# Minibinder variants against a GatB/YqeY domain-containing protein

The target is a GatB/YqeY domain-containing protein.

Target sequence: MPEHHPEPDHAGQMKARMRLDLKEAMKGKRAEEITVLRVLLAAIDNAEAPDIGSAPLQVAGLSNEVERLALSPEKLRAILAAEIADREQAAAQFAPLGQGERAEALLREAEIVRRYCGG

Starting binder sequence: MLELFEKNKEIAKKQGLVEEEADTKFFLAAFLEINGELLYFLYLKKTDEIFIVDEDDRRFLIQTTEDFEEVVKYYQSR

Here is the predicted structure of the unmutated complex.
Amino acid sequence: MPEHHPEPDHAGQMKARMRLDLKEAMKGKRAEEITVLRVLLAAIDNAEAPDIGSAPLQVAGLSNEVERLALSPEKLRAILAAEIADREQAAAQFAPLGQGERAEALLREAEIVRRYCGG
Amino acid sequence: MLELFEKNKEIAKKQGLVEEEADTKFFLAAFLEINGELLYFLYLKKTDEIFIVDEDDRRFLIQTTEDFEEVVKYYQSR
Repeated sequence: MPEHHPEPDHAGQMKARMRLDLKEAMKGKRAEEITVLRVLLAAIDNAEAPDIGSAPLQVAGLSNEVERLALSPEKLRAILAAEIADREQAAAQFAPLGQGERAEALLREAEIVRRYCGG
Repeated sequence: MLELFEKNKEIAKKQGLVEEEADTKFFLAAFLEINGELLYFLYLKKTDEIFIVDEDDRRFLIQTTEDFEEVVKYYQSR
């Protein structure tokens, strides 16, 4: 029997979009997009970890399934912004070391993340 | 819980299930493919917790090797 009604699930909707894009990137063998999307999915999943004290839900199939925390749109945006900032900061560190190609690759990754920041 | 994660990650690697790994400041991950389904096996550094997440966004808490094996067998049987 259903035990709760879902709240608007902004993170879940974003992840569904990312999963579709991941599968398309895999068909196209676009390695940079594949790696970025996997990391983004995991980063959102990391932020959705339930409280340690929360009891697992009783669901069909597996007894250890747990509920994920709803993320606010603000928190979701913060996660994506942090992923962009990390890449831009790393790019800025590599450019003066003469590693311009690595810096540019990081900026391309940041642009992949930025696709998901727009509204 | 880190030892549990690493032990079961190595089991999954021996079974050929691990496609990619990640080590970030916030988590360790092994990205699994089981019967065509993409799963994320995550260790969260801040909370010392282990999860598997599937393509339908179902999240499974892993506290023992038996928990890990149960989830893997579930997806192998589909």

All structures and binding outcomes here are computed predictions, and none has been measured.

1. Following the binder swaps E20->Q and D57->G, predicted binding is reduced relative to the parent, here the starting design. In the parent, binder E20 forms a salt bridge with target R38, and binder D57 pairs with target K15, R19 and R68. Both swaps remove a negative charge facing basic residues, which probably explains the loss, although the candidate cannot be placed reliably on the target. The parent stays.

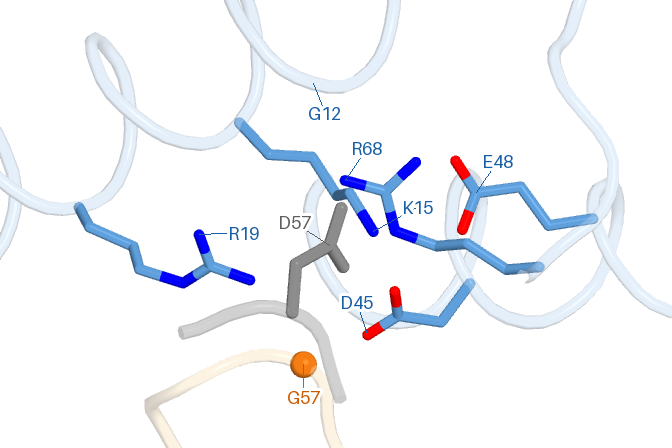
Binder swap D57->G near target K15, R19 and R68, with the old side chain in gray, the new one in orange and target residues in blue. Only one of the repeated predictions is pictured each time, with dashes for its possible hydrogen bonds; the text goes by what most predictions agree on, which may be fewer bonds.

2. Benchmarked against the parent, the candidate with F27->R and F60->I ranks far lower for predicted binding and is dropped. Binder F27 lies against target A42, A43 and N46, and binder F60 against target L62, N64 and E65. The new contacts are uncertain. Arginine seems a poor match for a helix face built on alanines, but the lost ring at binder position 60 may also matter.

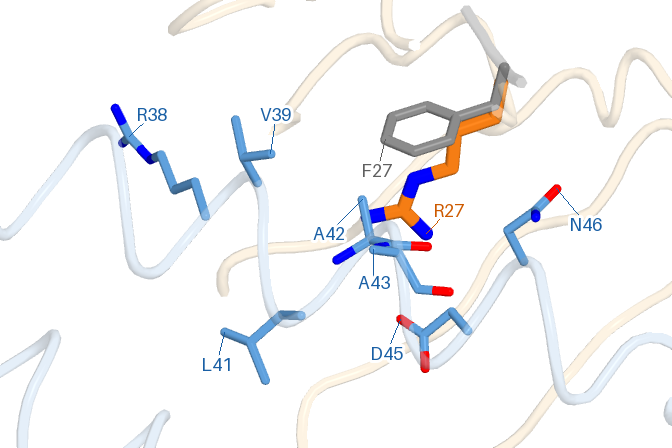
Binder swap F27->R, laid onto the parent's pose, beside target A42, A43 and N46.

3. With E20->H and E49->R, affinity is estimated to be lower than the parent's, and neither swap is kept. No dependable model of this complex emerges. Binder E49 only grazes target A49, P50 and I52, whereas binder E20 hydrogen-bonds to target T35 and pairs with target R38. Histidine cannot supply that negative charge, making it a plausible, untested cause.

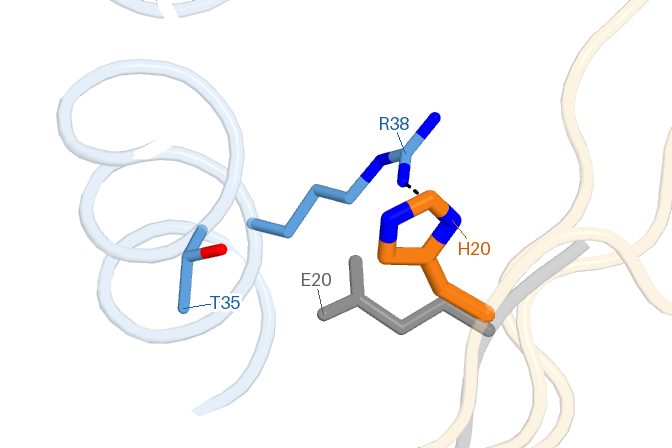
Binder swap E20->H beside target T35 and R38.

4. L38->V: predicted binding deteriorates versus the parent, so leucine stays. Binder L38, on strand 3, makes only light contact with target L22, K23 and M26. The shorter valine may fail to reach them or may alter the binder's own packing, but with the candidate's position unresolved, the contacts do not settle the cause.

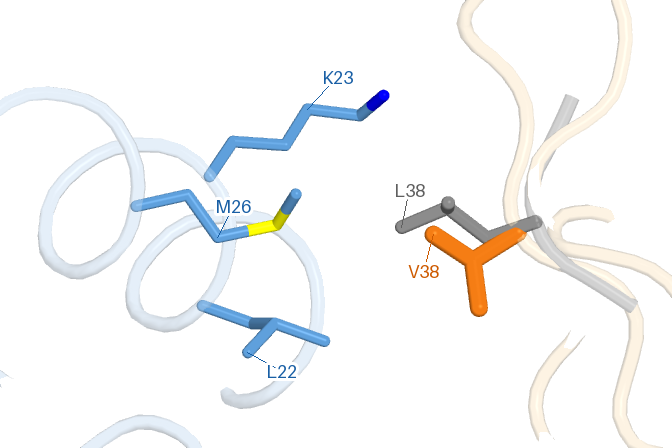
Binder swap L38->V beside target L22, K23 and M26.

5. K25->N and D57->T vs. the parent: a large predicted binding advantage to the parent, which is retained. Binder K25 forms a salt bridge with target D86, and binder D57 with target K15, R19 and R68. The candidate has no trustworthy placement, but neutral side chains would be expected to give up these charge pairs at both sites.

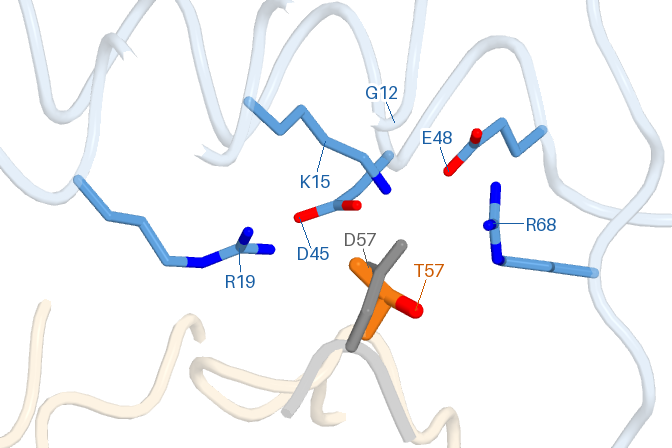
Binder swap D57->T near target K15, R19, D45, E48 and R68.

6. Modelled binding by the candidate with R59->Q and F60->S falls far behind the parent's, and it is set aside. On strand 5, binder R59 forms salt bridges with target D45 and E48, while binder F60 covers target loop residues L62, N64 and E65. Where the new side chains sit is unclear; losing a charge and an aromatic ring together probably loosens this strand's hold.

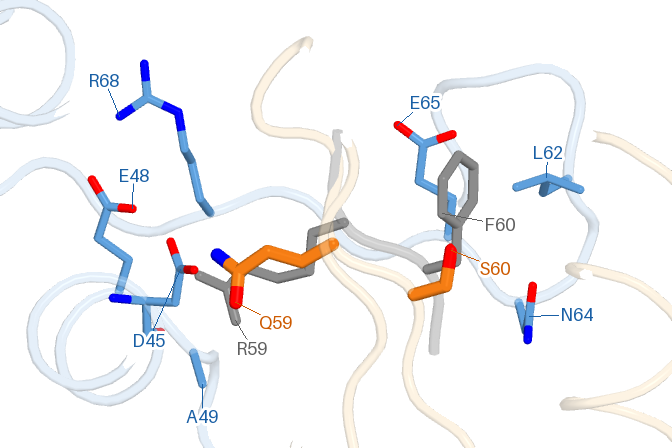
Binder swaps R59->Q and F60->S near target D45, E48, L62, N64 and E65.

7. Following F26->N and T47->I, predicted binding is greatly enhanced, and this candidate becomes the parent. Both swaps are in binder loops. Position 26 just brushes target N46 before and after. Binder T47 grazes target I52, whereas I47 rests against target D51. Binder D57 also loses a potentially repulsive approach to target D9. Better loop packing may help, but these modest changes do not fully explain so large a gain, and neither swap is tested alone.

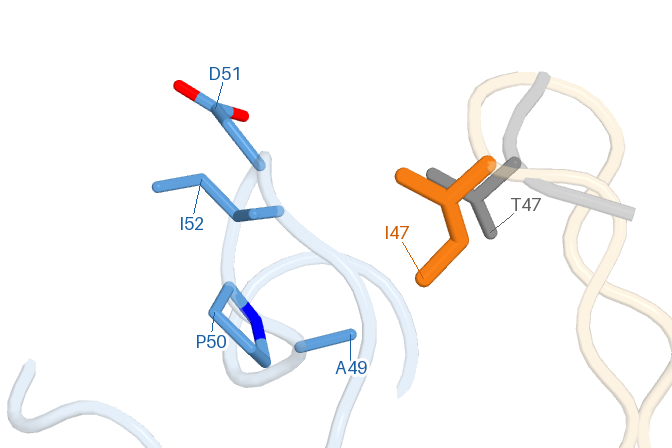
Binder swap T47->I beside target A49, P50, D51 and I52.

8. Benchmarked against the parent, the E33->K candidate ranks about equally for predicted binding and is not carried forward. Binder E33 has no consistent target contact, and K33 only skims target M26. Elsewhere, binder E19 gains a salt bridge with target R38 and binder D54 a backbone hydrogen bond to target R19, without evident benefit. Position 33 appears peripheral enough to accept either charge.

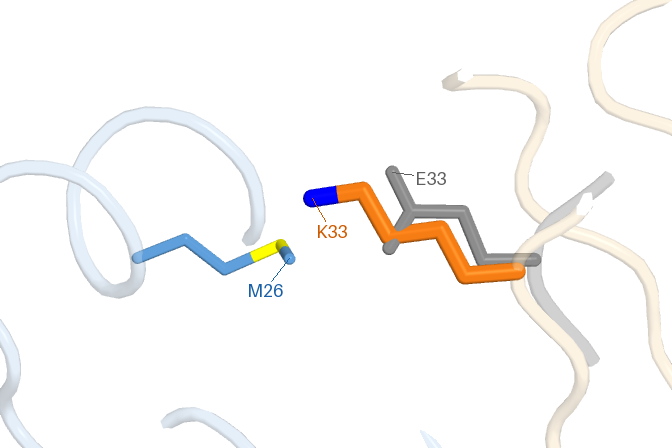
Binder swap E33->K beside target M26.

9. With N26->R and E55->Y, affinity is estimated to be lower than that of the parent, which stays. Binder R26 gains salt bridges with target E83 and D86. Binder Y55 keeps the backbone hydrogen bond to target R19 and lies against target R19 and L22, but gives up E55's salt bridge with target K23. Binder R59 also loses its bridge to target E48. The lost pairs may be worth more than the new contacts.

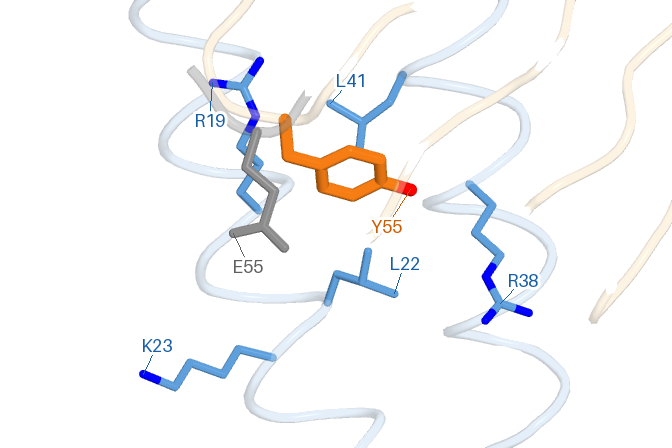
Binder swap E55->Y beside target R19, L22 and K23.

10. F31->N: predicted binding deteriorates sharply versus the parent, and the swap is discarded. Binder F31, on strand 2, sets its ring against target R38 and A42. The candidate yields no reliable complex, but this lone swap shows that the position matters in the predictions. A small polar amide probably cannot cover the alanine and the arginine's hydrocarbon stem as a ring does.

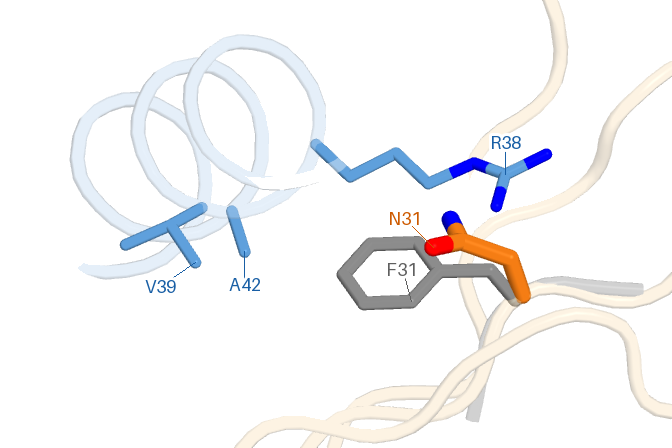
Binder swap F31->N beside target R38, V39 and A42.

11. N26->Q and F27->M vs. the parent: a large advantage in computed binding to the parent, which is kept. Binder N26 hardly meets target N46, while binder F27 covers target A42, A43 and N46. The new contacts cannot be assigned. Methionine is hydrophobic but flexible, so the result hints that the flat ring matters, though the swap at position 26 may contribute.

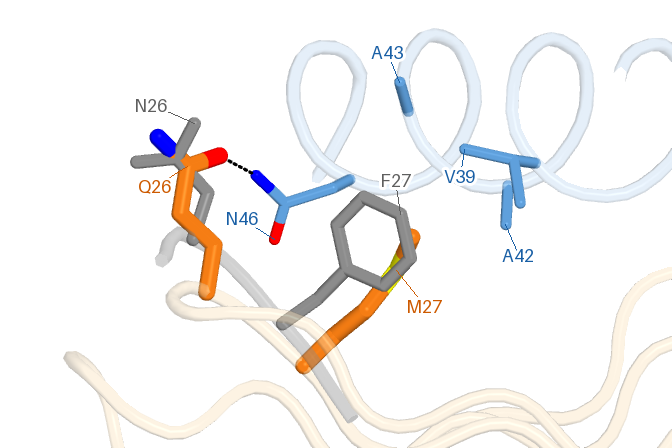
Binder swaps F27->M and N26->Q beside target V39, A42, A43 and N46.

12. Predicted binding by the candidate with E49->M and F51->N surpasses the parent's, making it the new parent. Beforehand, binder E49 touches target G53 and hydrogen-bonds to target S54, and binder F51 rests on target S54 and V66. Afterwards, binder M49 lies against target I52, binder N51 grazes target A49, and binder L44 gains packing against that alanine. The new nonpolar contacts may suit this target loop better, but the two swaps' effects cannot be separated.

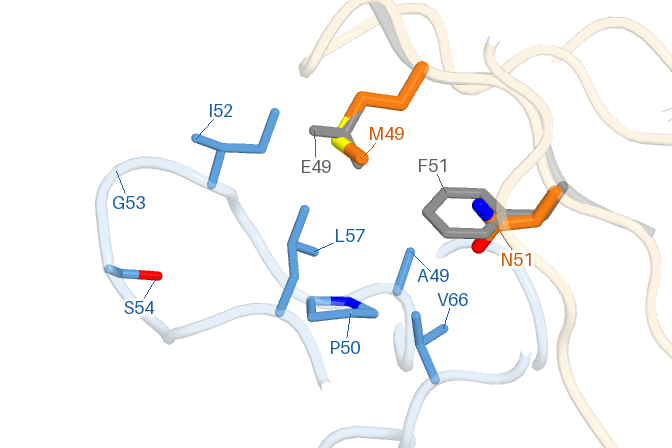
Binder swaps E49->M and F51->N near target A49, I52, G53, S54 and V66.

13. Following I47->T and V53->T, modelled binding is greatly reduced, and the parent stands. Binder I47, by now only lightly touching target A49, P50 and D51, gives way to a threonine against target I52. Binder T53 keeps valine's contact with target D45 and adds a hydrogen bond, while binder L44 loses target A49. The contacts alone do not explain the size of the drop; burying two hydroxyl groups may cost more than one hydrogen bond repays.

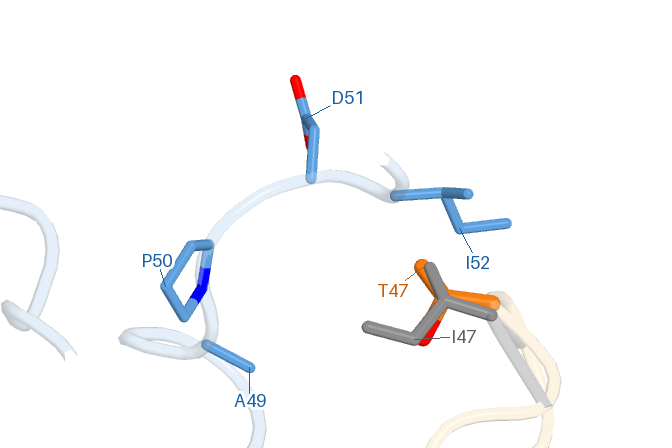
Binder swap I47->T beside target A49, P50, D51 and I52.

14. Benchmarked against the parent, the E20->L candidate ranks lower for predicted binding and is dropped. Binder L20 still touches target T35 but loses glutamate's hydrogen bond to it, along with the packing and salt bridge with target R38. This single swap supports the inference from candidates 1 and 3 that a carboxylate suits the site.

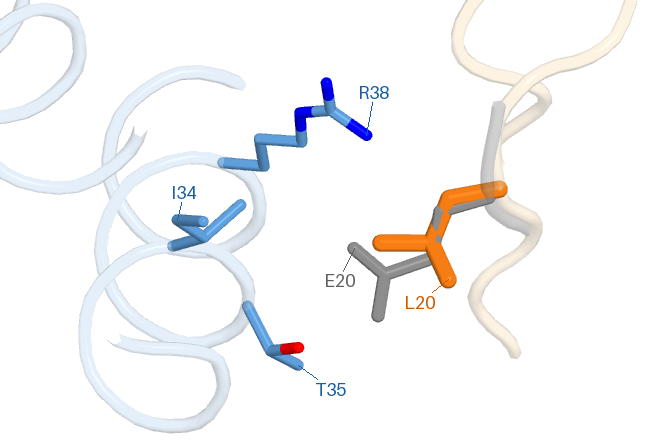
Binder swap E20->L beside target I34, T35 and R38.

15. The Y40->N candidate's affinity is estimated to be higher than the parent's, and it takes over as parent. On strand 3, binder Y40 leans on target L41, whereas N40 hydrogen-bonds to target D45. Binder L38 also settles against target L22, and binder D54 gains a backbone hydrogen bond to target R19. The small amide offers the aspartate a donor and may let neighboring residues sit closer.

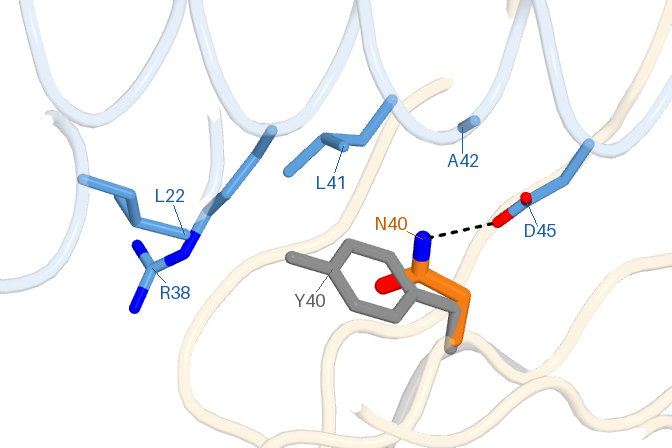
Binder swap Y40->N near target L22, L41 and D45.

16. F31->W and R58->H: computed binding deteriorates versus the parent, and neither swap is kept. Binder W31 retains contact with target R38 and A42 and adds V39, but binder L38 loses its packing against target L22. Binder H58 has a hydrogen bond to target E65 where R58 had a salt bridge. The bulkier ring, the missing charge pair or both could be responsible.

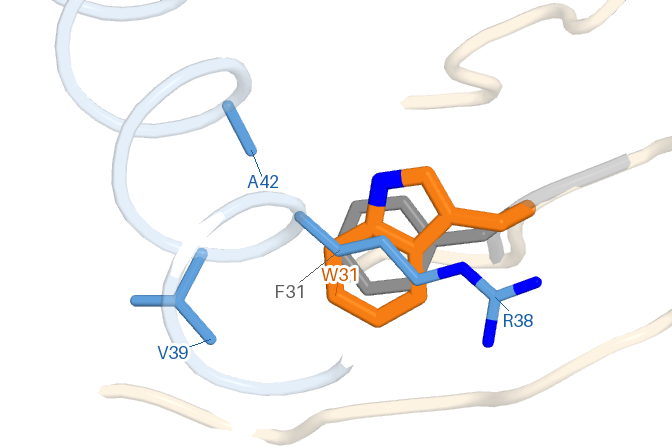
Binder swap F31->W beside target R38, V39 and A42.

17. M49->V and D54->A vs. the parent: a large predicted binding advantage to the parent, which remains. Binder M49 reaches target D51 and I52, while the shorter V49 makes no lasting contact. Binder A54 only brushes target R19, without D54's backbone hydrogen bond. Since alanine has the same backbone atoms, that loss suggests a shift in position, as does binder E20 losing target T35. New contacts, including binder D67 with target N64, apparently do not compensate.

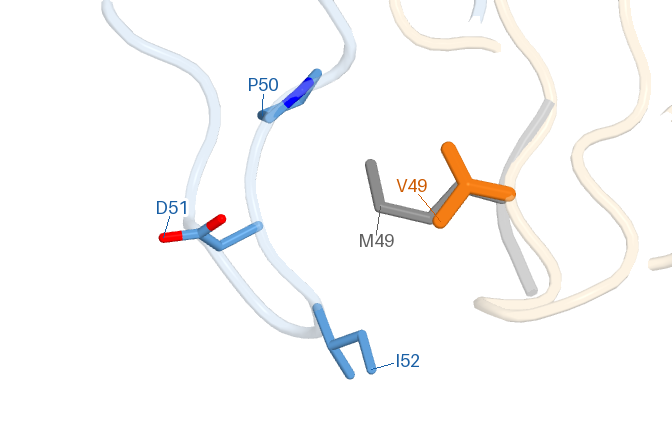
Binder swap M49->V beside target P50, D51 and I52.

18. Modelled binding by the candidate with F27->L and L42->V trails the parent's by a wide margin, so it is set aside. Binder L27 keeps target A42 and N46 but loses A43. Binder L42 rests against target D45, whereas V42 merely grazes target A42. Binder L38 and M49 also lose packing against target L22 and I52, respectively. Two smaller side chains probably leave the sheet fitting the target helix less closely.

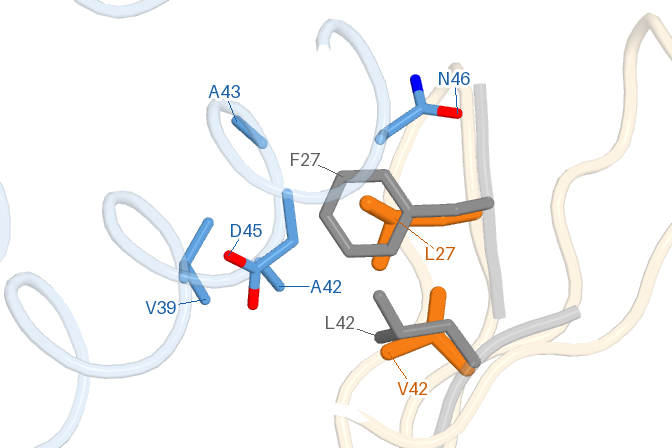
Binder swaps F27->L and L42->V beside target A42, A43, D45 and N46.

19. Following R59->E and D67->G, predicted binding is greatly reduced, and the parent is kept. Binder position 67 only skims target N64 either way. Binder E59 keeps the backbone pairing with target V66 but loses R59's salt bridge with target E48 and its hydrogen bond to the backbone of target D45. It pairs with target R68 instead, while binder D57 loses that partner. The charge reversal is the likelier cause, as it brings another acid near target D45 and E48.

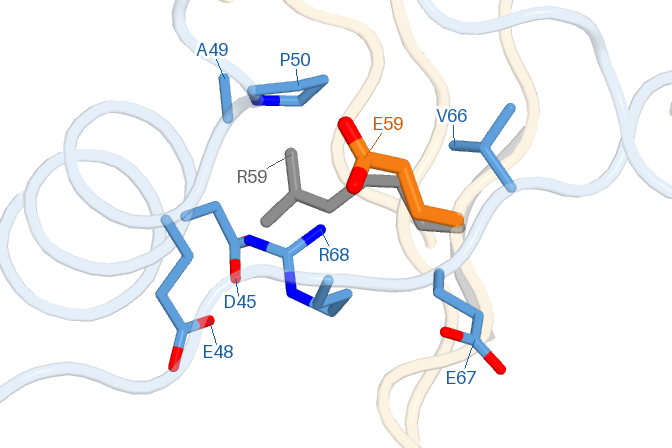
Binder swap R59->E near target D45, E48, V66 and R68.

The best design overall is candidate 15, which carries F26->N, Y40->N, T47->I, E49->M and F51->N and is predicted to bind far better than the starting design.

Final binder sequence: MLELFEKNKEIAKKQGLVEEEADTKNFLAAFLEINGELLNFLYLKKIDMINIVDEDDRRFLIQTTEDFEEVVKYYQSR

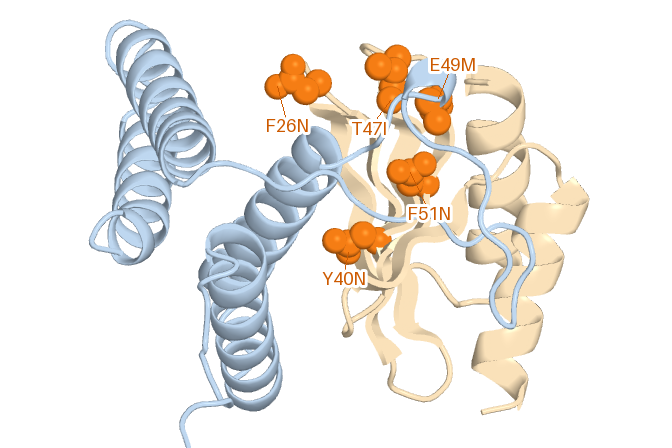
The whole final complex, with the target in pale blue, the binder in pale orange and side chains that differ from the start as orange spheres.

The predictions favor a binder sheet that fits closely over the target helix running through T35 to N46. Phenylalanines at binder positions 27 and 31 cover the patch around target A42, with leucines at binder positions 42 and 44 alongside and binder L38 against target L22, K23 and M26. At binder position 40, a small hydrogen-bond donor facing target D45 is preferred to tyrosine. The target loop from A49 to I52 appears to favor nonpolar side chains with some reach, such as binder I47 and M49, though that evidence comes from paired swaps.

Around this core, the predictions favor matched charges: binder E20 with target R38, binder E55 with target K23, binder D57 with target K15, R19 and R68, binder R58 with target E65, and binder R59 with target E48. Binder strand 5 also pairs its backbone with target N64 and V66, while binder F60, V71 and Y74 gather around target L62.

The clearest things to avoid, from single swaps, are a small polar residue at binder position 31, a shorter side chain at 38 and loss of the acid at 20. Paired swaps also argue against replacing the rings at binder positions 27 and 60 or removing the charges at 57 and 59. Added contacts do not guarantee better predicted binding, especially when they come at the expense of an existing salt bridge or close packing.